Q: The target is a DUF2384 domain-containing protein from Pseudomonadota, possibly just one domain of it: MAGQLQDVSIPHDVQERTALVTFIKIAEAWGLTTDQQIVLLGAPARSTFFKWKKEGGAIPSDTLERISHVFSIYKCLNILFPDPQRADQWIKRENKYWHGRSALDHMMKGRMADLIDVRRYLDAQRGG

The starting minibinder is: MKLTKEIKDELENYLEKLQEKYGKSDFGKMLILFAFADVLADYFPDLKKDLEKIFDKEIEEYIKTADKDFPEIAKEALKKVFEKIEKKQEKEEK

Structure prediction before any mutation:
């Protein structure tokens, strides 16, 4: 086995950069306000959020997990909806499952479980 | 560094190992793309900006695709990267 590349553990700073770039792309596609983005990320201080965007920084593991759920939601939507505009708009549409509120409204409650609820809902729509 | 057959084989094996460890989740697949771009930039530091442009495009394409075939998508992306590195190195030797 090649000695320099046998360690396949991805460095934590790469994980942080991956998460942030991914989240920003999704936030733009969904048309999220700064306040909505902060809630999804676990309510970091606004200055911390802007520092992450400008120069990176230490991102809490809770925030990394939130981003992974957000990305899974985004990918699932792009699988379910061939039209990219419909996929991107879905998060804001009223939904009977949440009693007329959107999935985004549900996620704005701010808990990790609220993100997981939306991910599970979409996984069920894919049949699995 | 010169892109030789031995270096290609080493990088392809590394990609396979990354897929074994991280390739089961959507976020893990994104990690593979970012991590691999960093490894290539370490091997070919003079091409860092070119590699960043290539991988930015591949990341955007991955975000938008259904990813049942991520291992094949990743292999094709690597093939495109190797071709661009070889073409650039051939031009610089002239």
């Amino acid at each position: 086995m090649a000695g320099q590349l046998q360690d396949v553990s991805i460095p934590h700073d790469v994980q942080e950069r991956t998460a942030l770039v991914t989240f920003i792309k999704i936030a733009e596609a969904w048309g999220l306000t700064t306040d909505q983005q902060i809630v999804l990320l676990g309510a970091p201080a606004r200055s911390t959020f802007f520092k992450w965007k400008k120069e990176g920084g230490a991102i809490p593991s809770d925030t990394l997990e939130r981003i992974s759920h957000v990305f899974s939601i985004y990918k699932c939507l792009n699988i379910l909806f061939p039209d990219p505009q419909r996929a991107d708009q879905w998060i804001k549409r009223e939904n009977k499952y949440w009693h007329g509120r959107s999935a985004l409204d549900h996620m704005m409650k701010g808990r990790m479980a609220d993100l997981i609820d939306v991910r599970r809902y979409l996984d069920a729509q894919r049949g699995g | 560094m010169k892109l030789t057959k031995e270096i290609k084989d080493e990088l392809e094996n590394y990609l396979e190992k990354l897929q074994e460890k991280y390739g089961k989740s959507d976020f893990g697949k994104m990690l593979i793309l970012f991590a691999f771009a960093d490894v290539l930039a370490d091997y070919f530091p003079d091409l860092k900006k070119d590699l960043e442009k290539i991988f930015d495009k591949e990341i955007e394409e991955y975000i938008k695709t259904a990813d049942k075939d991520f291992p094949e998508i990743a292999k094709e992306a690597l093939k495109k990267v190797f071709e661009k590195i070889e073409k650039k190195q051939e031009k610089e030797e002239k």

Where do they meet?

A: The binder's first helix lies along the target's Leu5 to Ile10. Its second and third helices meet a helical face that includes target Thr18, Thr22, Lys25, Phe71 and Tyr74. All structures and outcomes here are computed, and none has been checked by experiment. Each round makes replacements in the reference, the best binder so far.

Q: Binder Phe27 rests on target Thr18 and Ala19, and binder Met30 on target Thr22 and Phe71. F27L+M30N would impair recognition. True?

A: True, predicted recognition is severely impaired, and no reliable binding arrangement emerges. A smaller side chain and a polar one probably cover this patch poorly, though either could be responsible.

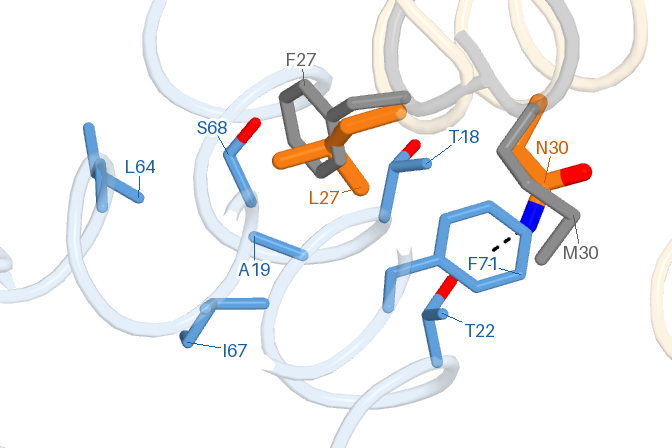
F27L+M30N near target Thr18, Thr22 and Phe71, with old side chains gray, new ones orange and target residues blue. In every panel, a dashed line is a polar contact in that particular model; the text goes by what most predictions agree on, which may be fewer bonds.

Q: F27A+I63Y changes Phe27 again, along with binder Ile63, which touches target Lys25, Phe71 and Tyr74. I need a binder at least as good as the reference. Does this clear that bar?

A: No, it is predicted to fall far short, with no dependable placement. Alanine may leave a hollow, or tyrosine may crowd its neighbors.

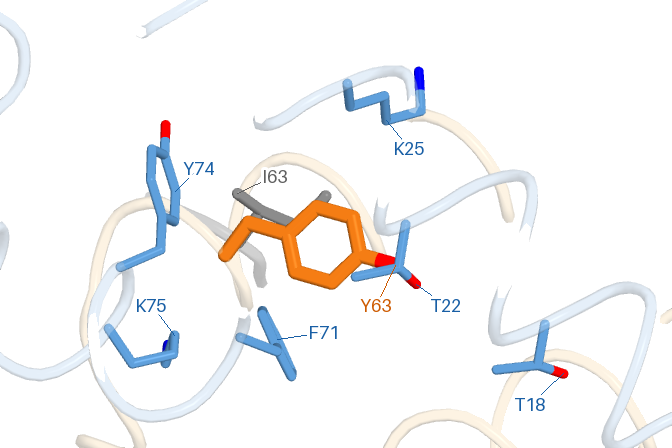
I63Y laid onto the earlier pose, near target Lys25, Phe71 and Tyr74.

Q: Binder Tyr22 hydrogen-bonds to the backbone of target Val8 and Ile10, and binder Glu60 forms a salt bridge with target Lys25. Would Y22P+E60K likely compromise the hold?

A: Yes, the modelled hold is far weaker. Neither new residue keeps a stable contact, and binder Tyr14 and Leu18 leave target Val8. Proline may distort the helix, while lysine puts like charges together.

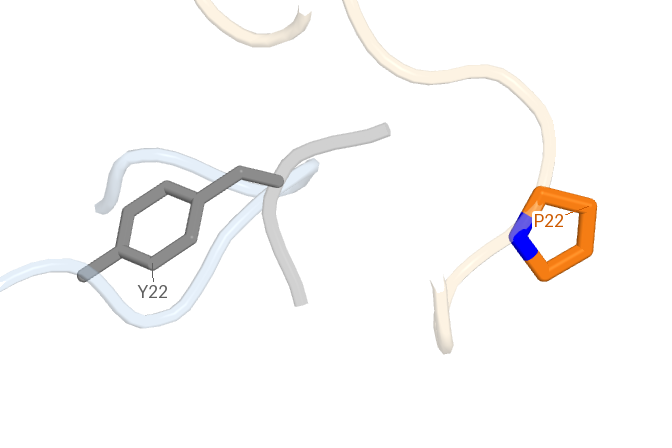
Y22P, with the old binder laid onto the new pose.

Q: Binder Ala66 sits in a loop against target Ile79. A66G would impair recognition. True?

A: True, predicted recognition declines. Gly66 only grazes target Lys75. Losing the methyl group probably removes a small hydrophobic contact and loosens the loop.

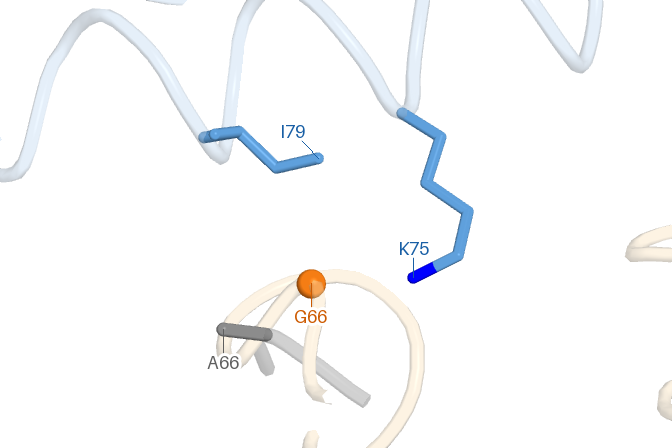
A66G near target Lys75 and Ile79.

Q: Besides its hydrogen bonds, binder Tyr22 lies against target Ser9 and Ile10. Is Y22I at least as good as the reference?

A: No, it is predicted to be much worse. Ile22 touches only target Ile10, and binder Lys21 trades its bond to target Ser9 for one to the Val8 backbone. A side chain that branches so near the backbone may fit this spot badly.

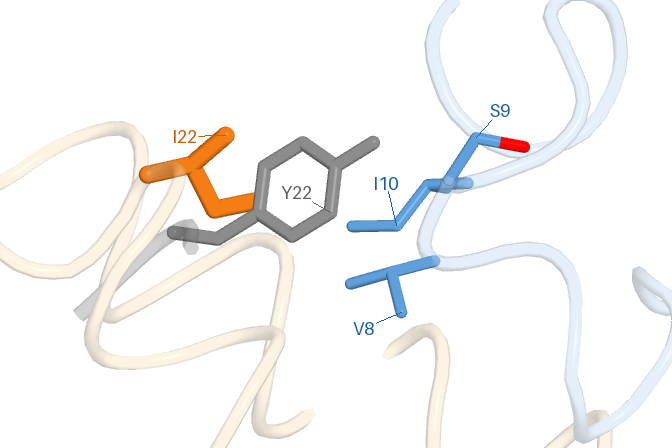
Y22I near target Val8, Ser9 and Ile10.

Q: Binder Phe27 covers target Thr18 and Ala19, and binder Phe34 covers target Arg17, Thr18 and Val21. Would F27H+F34E compromise the hold?

A: Yes, drastically in the prediction, which finds no credible docking. Two more polar side chains presumably lose the hydrophobic packing around target Thr18.

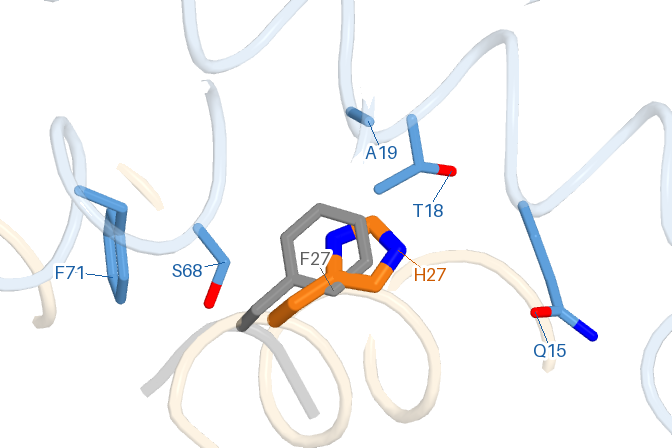
F27H near target Thr18, Ala19 and Phe71.

Q: Binder Leu11 just brushes target Leu5. L11D would impair recognition. True?

A: True, the predicted loss is large, and the complex becomes uncertain. So faint a contact hardly explains that. Leu11 may support the binder's own core, where a charge would be costly.

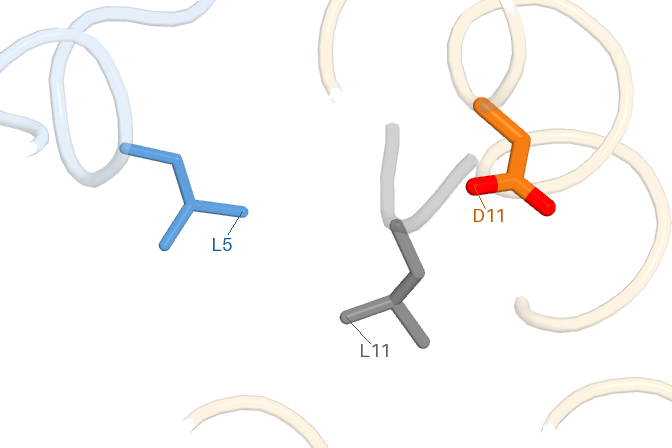
L11D laid onto the earlier pose, near target Leu5.

Q: Binder Asp26 touches target Phe71 and Lys75, and binder Ala66 touches target Ile79. Does D26M+A66V measure up to the reference?

A: No, it is predicted to fall far short. Met26 keeps only target Lys75, and Val66 meets target Asn78 instead. The backbone hydrogen bonds from binder Tyr62 and Thr65 to target Lys75 disappear, suggesting that added bulk displaces the loop.

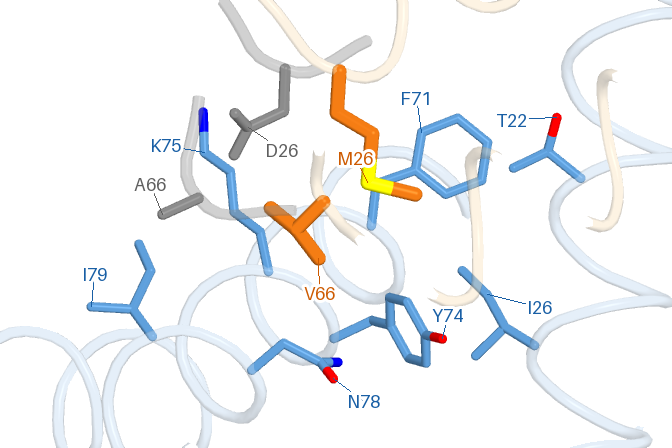
D26M+A66V near target Phe71, Lys75, Asn78 and Ile79.

Q: Would D26F+A66V, at those same two contacts, compromise the hold?

A: Yes, the computed hold weakens, though less than with methionine. Phe26 lies on target Phe71, and Val66 again meets target Asn78. Binder Tyr62 loses its bond to target Lys75, but binder Thr65 keeps its own, which may soften the loss.

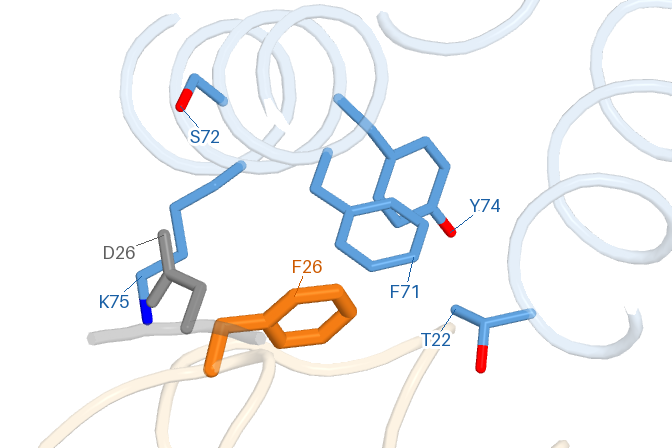
D26F near target Phe71 and Lys75.

Q: Binder Glu76, in the fourth helix, has no lasting contact with the target. E76R would impair recognition. True?

A: Not true; predicted recognition improves, and this becomes the reference. Arg76 makes no lasting contact either. Elsewhere, binder Asp26 gains a hydrogen bond to target Ser72, while binder Phe34 loses some packing. The contacts offer no clear explanation.

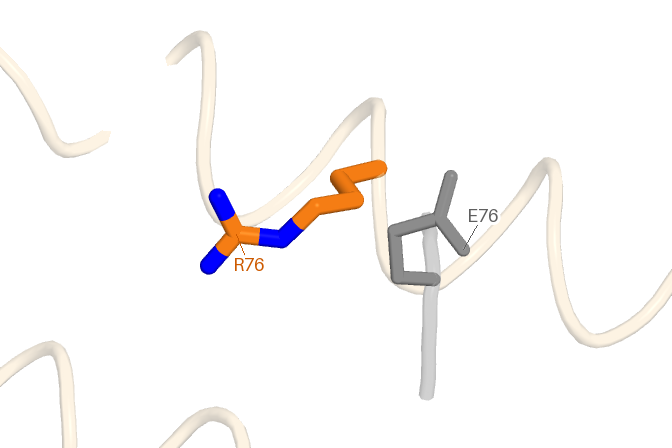
E76R, with no target residue close enough to draw.

Q: Binder Tyr14 lies on target Leu5 and Val8, and binder Ile32 skims target Ile10. Does Y14R+I32V clear the bar set by the new reference?

A: Yes, it about matches it in the prediction, so the reference stays. Arg14 hydrogen-bonds to the backbone of target Asp7, perhaps offsetting the lost ring packing, and Val32 has no regular contact.

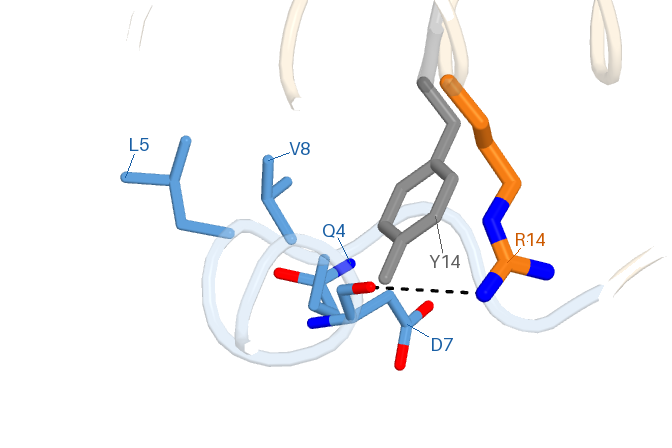
Y14R near target Leu5, Asp7 and Val8.

Q: Binder Ile63 now touches target Phe71, Tyr74 and Asn78, while binder Lys64 grazes target Asn78 and Ile79. Would I63M+K64R compromise the hold?

A: Unlikely; the modelled hold tightens, and both replacements join the reference. Met63 spans target Lys25, Phe71 and Tyr74. Arg64 hydrogen-bonds to target Tyr74 and Asn78, leans on Pro84 and forms a salt bridge with Asp88. Methionine's flexibility and arginine's ability to bond in several directions could both help, but their shares are unknown.

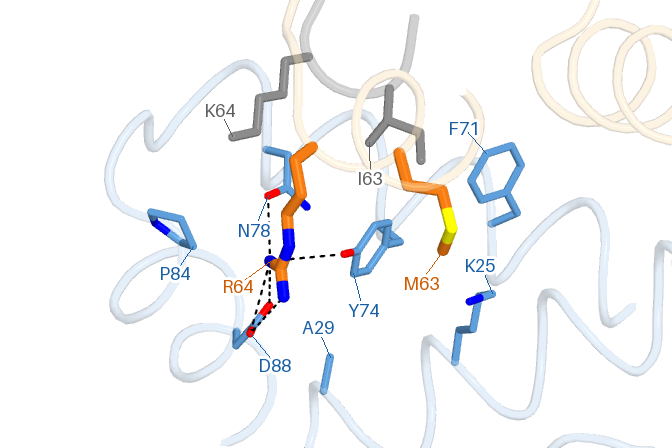
I63M+K64R near target Lys25, Phe71, Tyr74, Asn78 and Asp88.

Q: Binder Glu10 touches target Leu5, and binder Leu31 touches target Ile10, Gln15 and Thr18. E10K+L31F would impair recognition. True?

A: Not true; predicted recognition stays about steady, and neither is kept. Lys10 scarcely reaches target Leu5, while Phe31 keeps leucine's partners, suggesting room for a larger side chain.

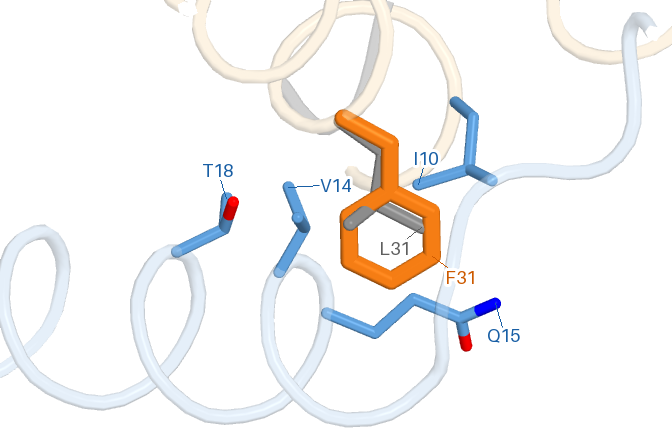
L31F near target Ile10, Gln15 and Thr18.

Q: Binder Tyr22 now packs and hydrogen-bonds at target Ile10, and binder Phe34 rests on target Thr18 and Val21. Is Y22N+F34I at least as good as the reference?

A: No, it is predicted to fall short. Asn22 touches target Ile10 and bonds to the Val8 backbone, and Ile34 keeps phenylalanine's partners. The smaller side chains may cover less surface, and the binder's first helix also loses packing elsewhere.

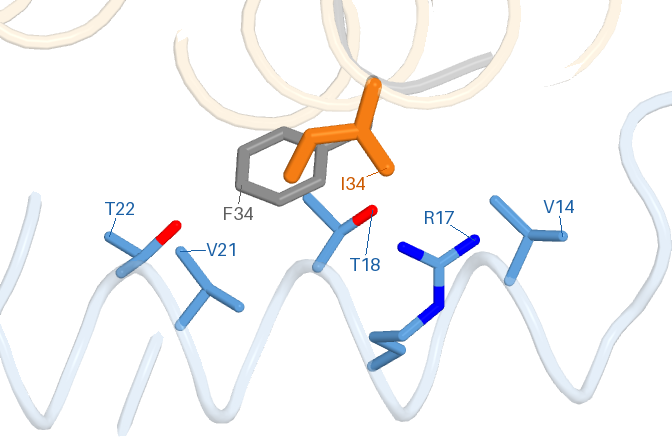
F34I near target Thr18 and Val21.

Q: Binder Lys21 touches target Val8 and hydrogen-bonds to Ser9, beside binder Tyr22 on target Ile10. Would K21R+Y22E compromise the hold?

A: Unlikely; the computed hold is about the same, and the reference stands. Arg21 stays on target Val8 and Glu22 on target Ile10, both without the hydrogen bonds. Those bonds, and the ring itself, seem dispensable in this pairing.

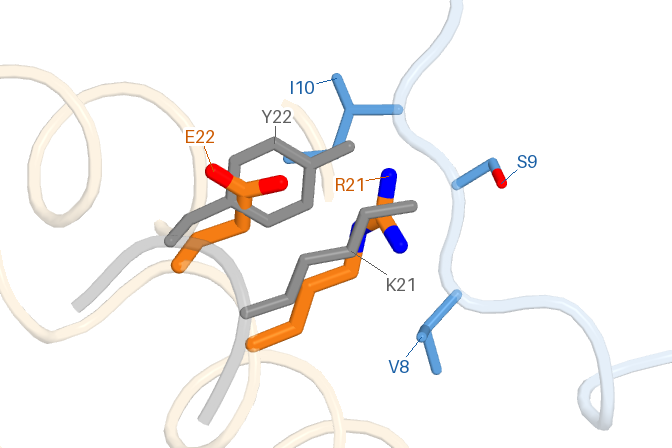
K21R+Y22E near target Val8, Ser9 and Ile10.

Q: Binder Tyr22 and Leu31 both touch target Ile10, and Leu31 also meets target Gln15 and Thr18. Y22W+L31R would impair recognition. True?

A: Not true; predicted recognition improves, and the pair is carried forward. Trp22 bonds to the backbone of target Val8 and spreads over Ser9, Ile10 and Gln15. Arg31 lies along target Gln15 and Thr18. The broad ring and the long, polar-tipped chain may suit this partly polar surface, though neither can be credited alone.

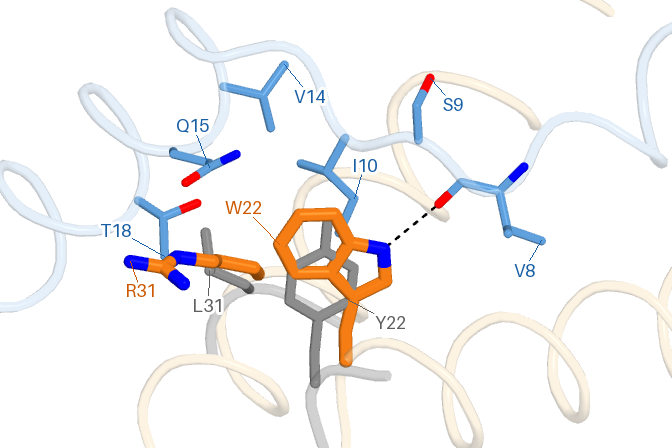
Y22W+L31R near target Val8, Ile10, Gln15 and Thr18.

Q: Binder Leu18 touches target Val8, and binder Glu60 pairs with target Lys25. Does L18M+E60N clear the bar?

A: No, it is predicted to fall short. Met18 loses regular contact, Asn60 offers target Lys25 only a hydrogen bond, and binder Trp22 loses its bond to target Val8. Looser packing and the missing charge are both plausible causes.

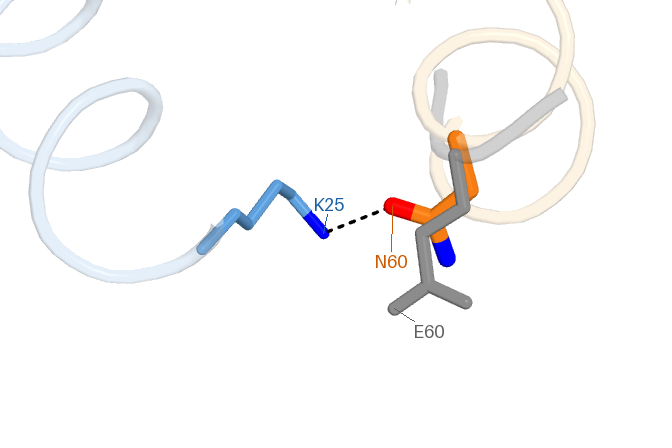
E60N near target Lys25.

Q: Which design is best overall?

A: The one carrying Y22W+L31R+I63M+K64R+E76R, predicted to be far better than the start: MKLTKEIKDELENYLEKLQEKWGKSDFGKMRILFAFADVLADYFPDLKKDLEKIFDKEIEEYMRTADKDFPEIAKRALKKVFEKIEKKQEKEEK

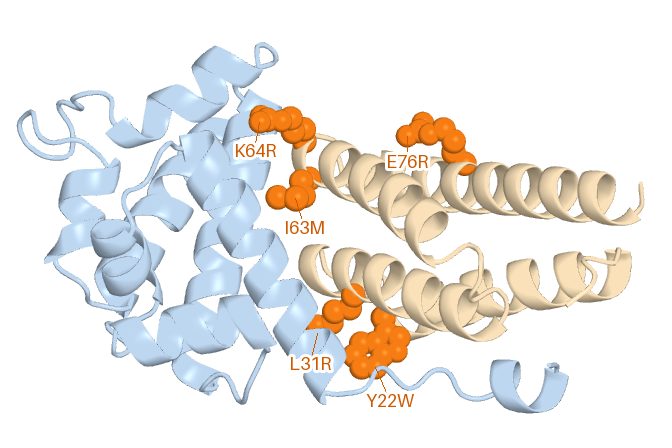
The final complex, with the target pale blue, the binder pale orange and the changed side chains as orange spheres.

Q: What does this target want from a binder?

A: The predictions favor a hydrophobic center, with binder Phe27, Met30 and Phe34 covering the surface around target Thr18, Val21, Thr22 and Phe71, and binder Met63 against target Phe71 and Tyr74. Around it, they favor an acid at binder position 60 for target Lys25, and arginine at 64 reaching target Asn78 and Asp88. Along the target's N-terminal stretch, they favor binder Leu11 and Leu18, with Trp22 and Arg31 together by target Gln15. Arginine at binder position 76 helps for unclear reasons.

They disfavor smaller or polar residues in the center, aspartate at binder position 11, isoleucine or proline at 22, and changes to Ala66 or its loop's backbone bonds with target Lys75. Much of this rests on paired replacements, so it is firmest for E76R, Y22I, L11D and A66G, each modelled alone.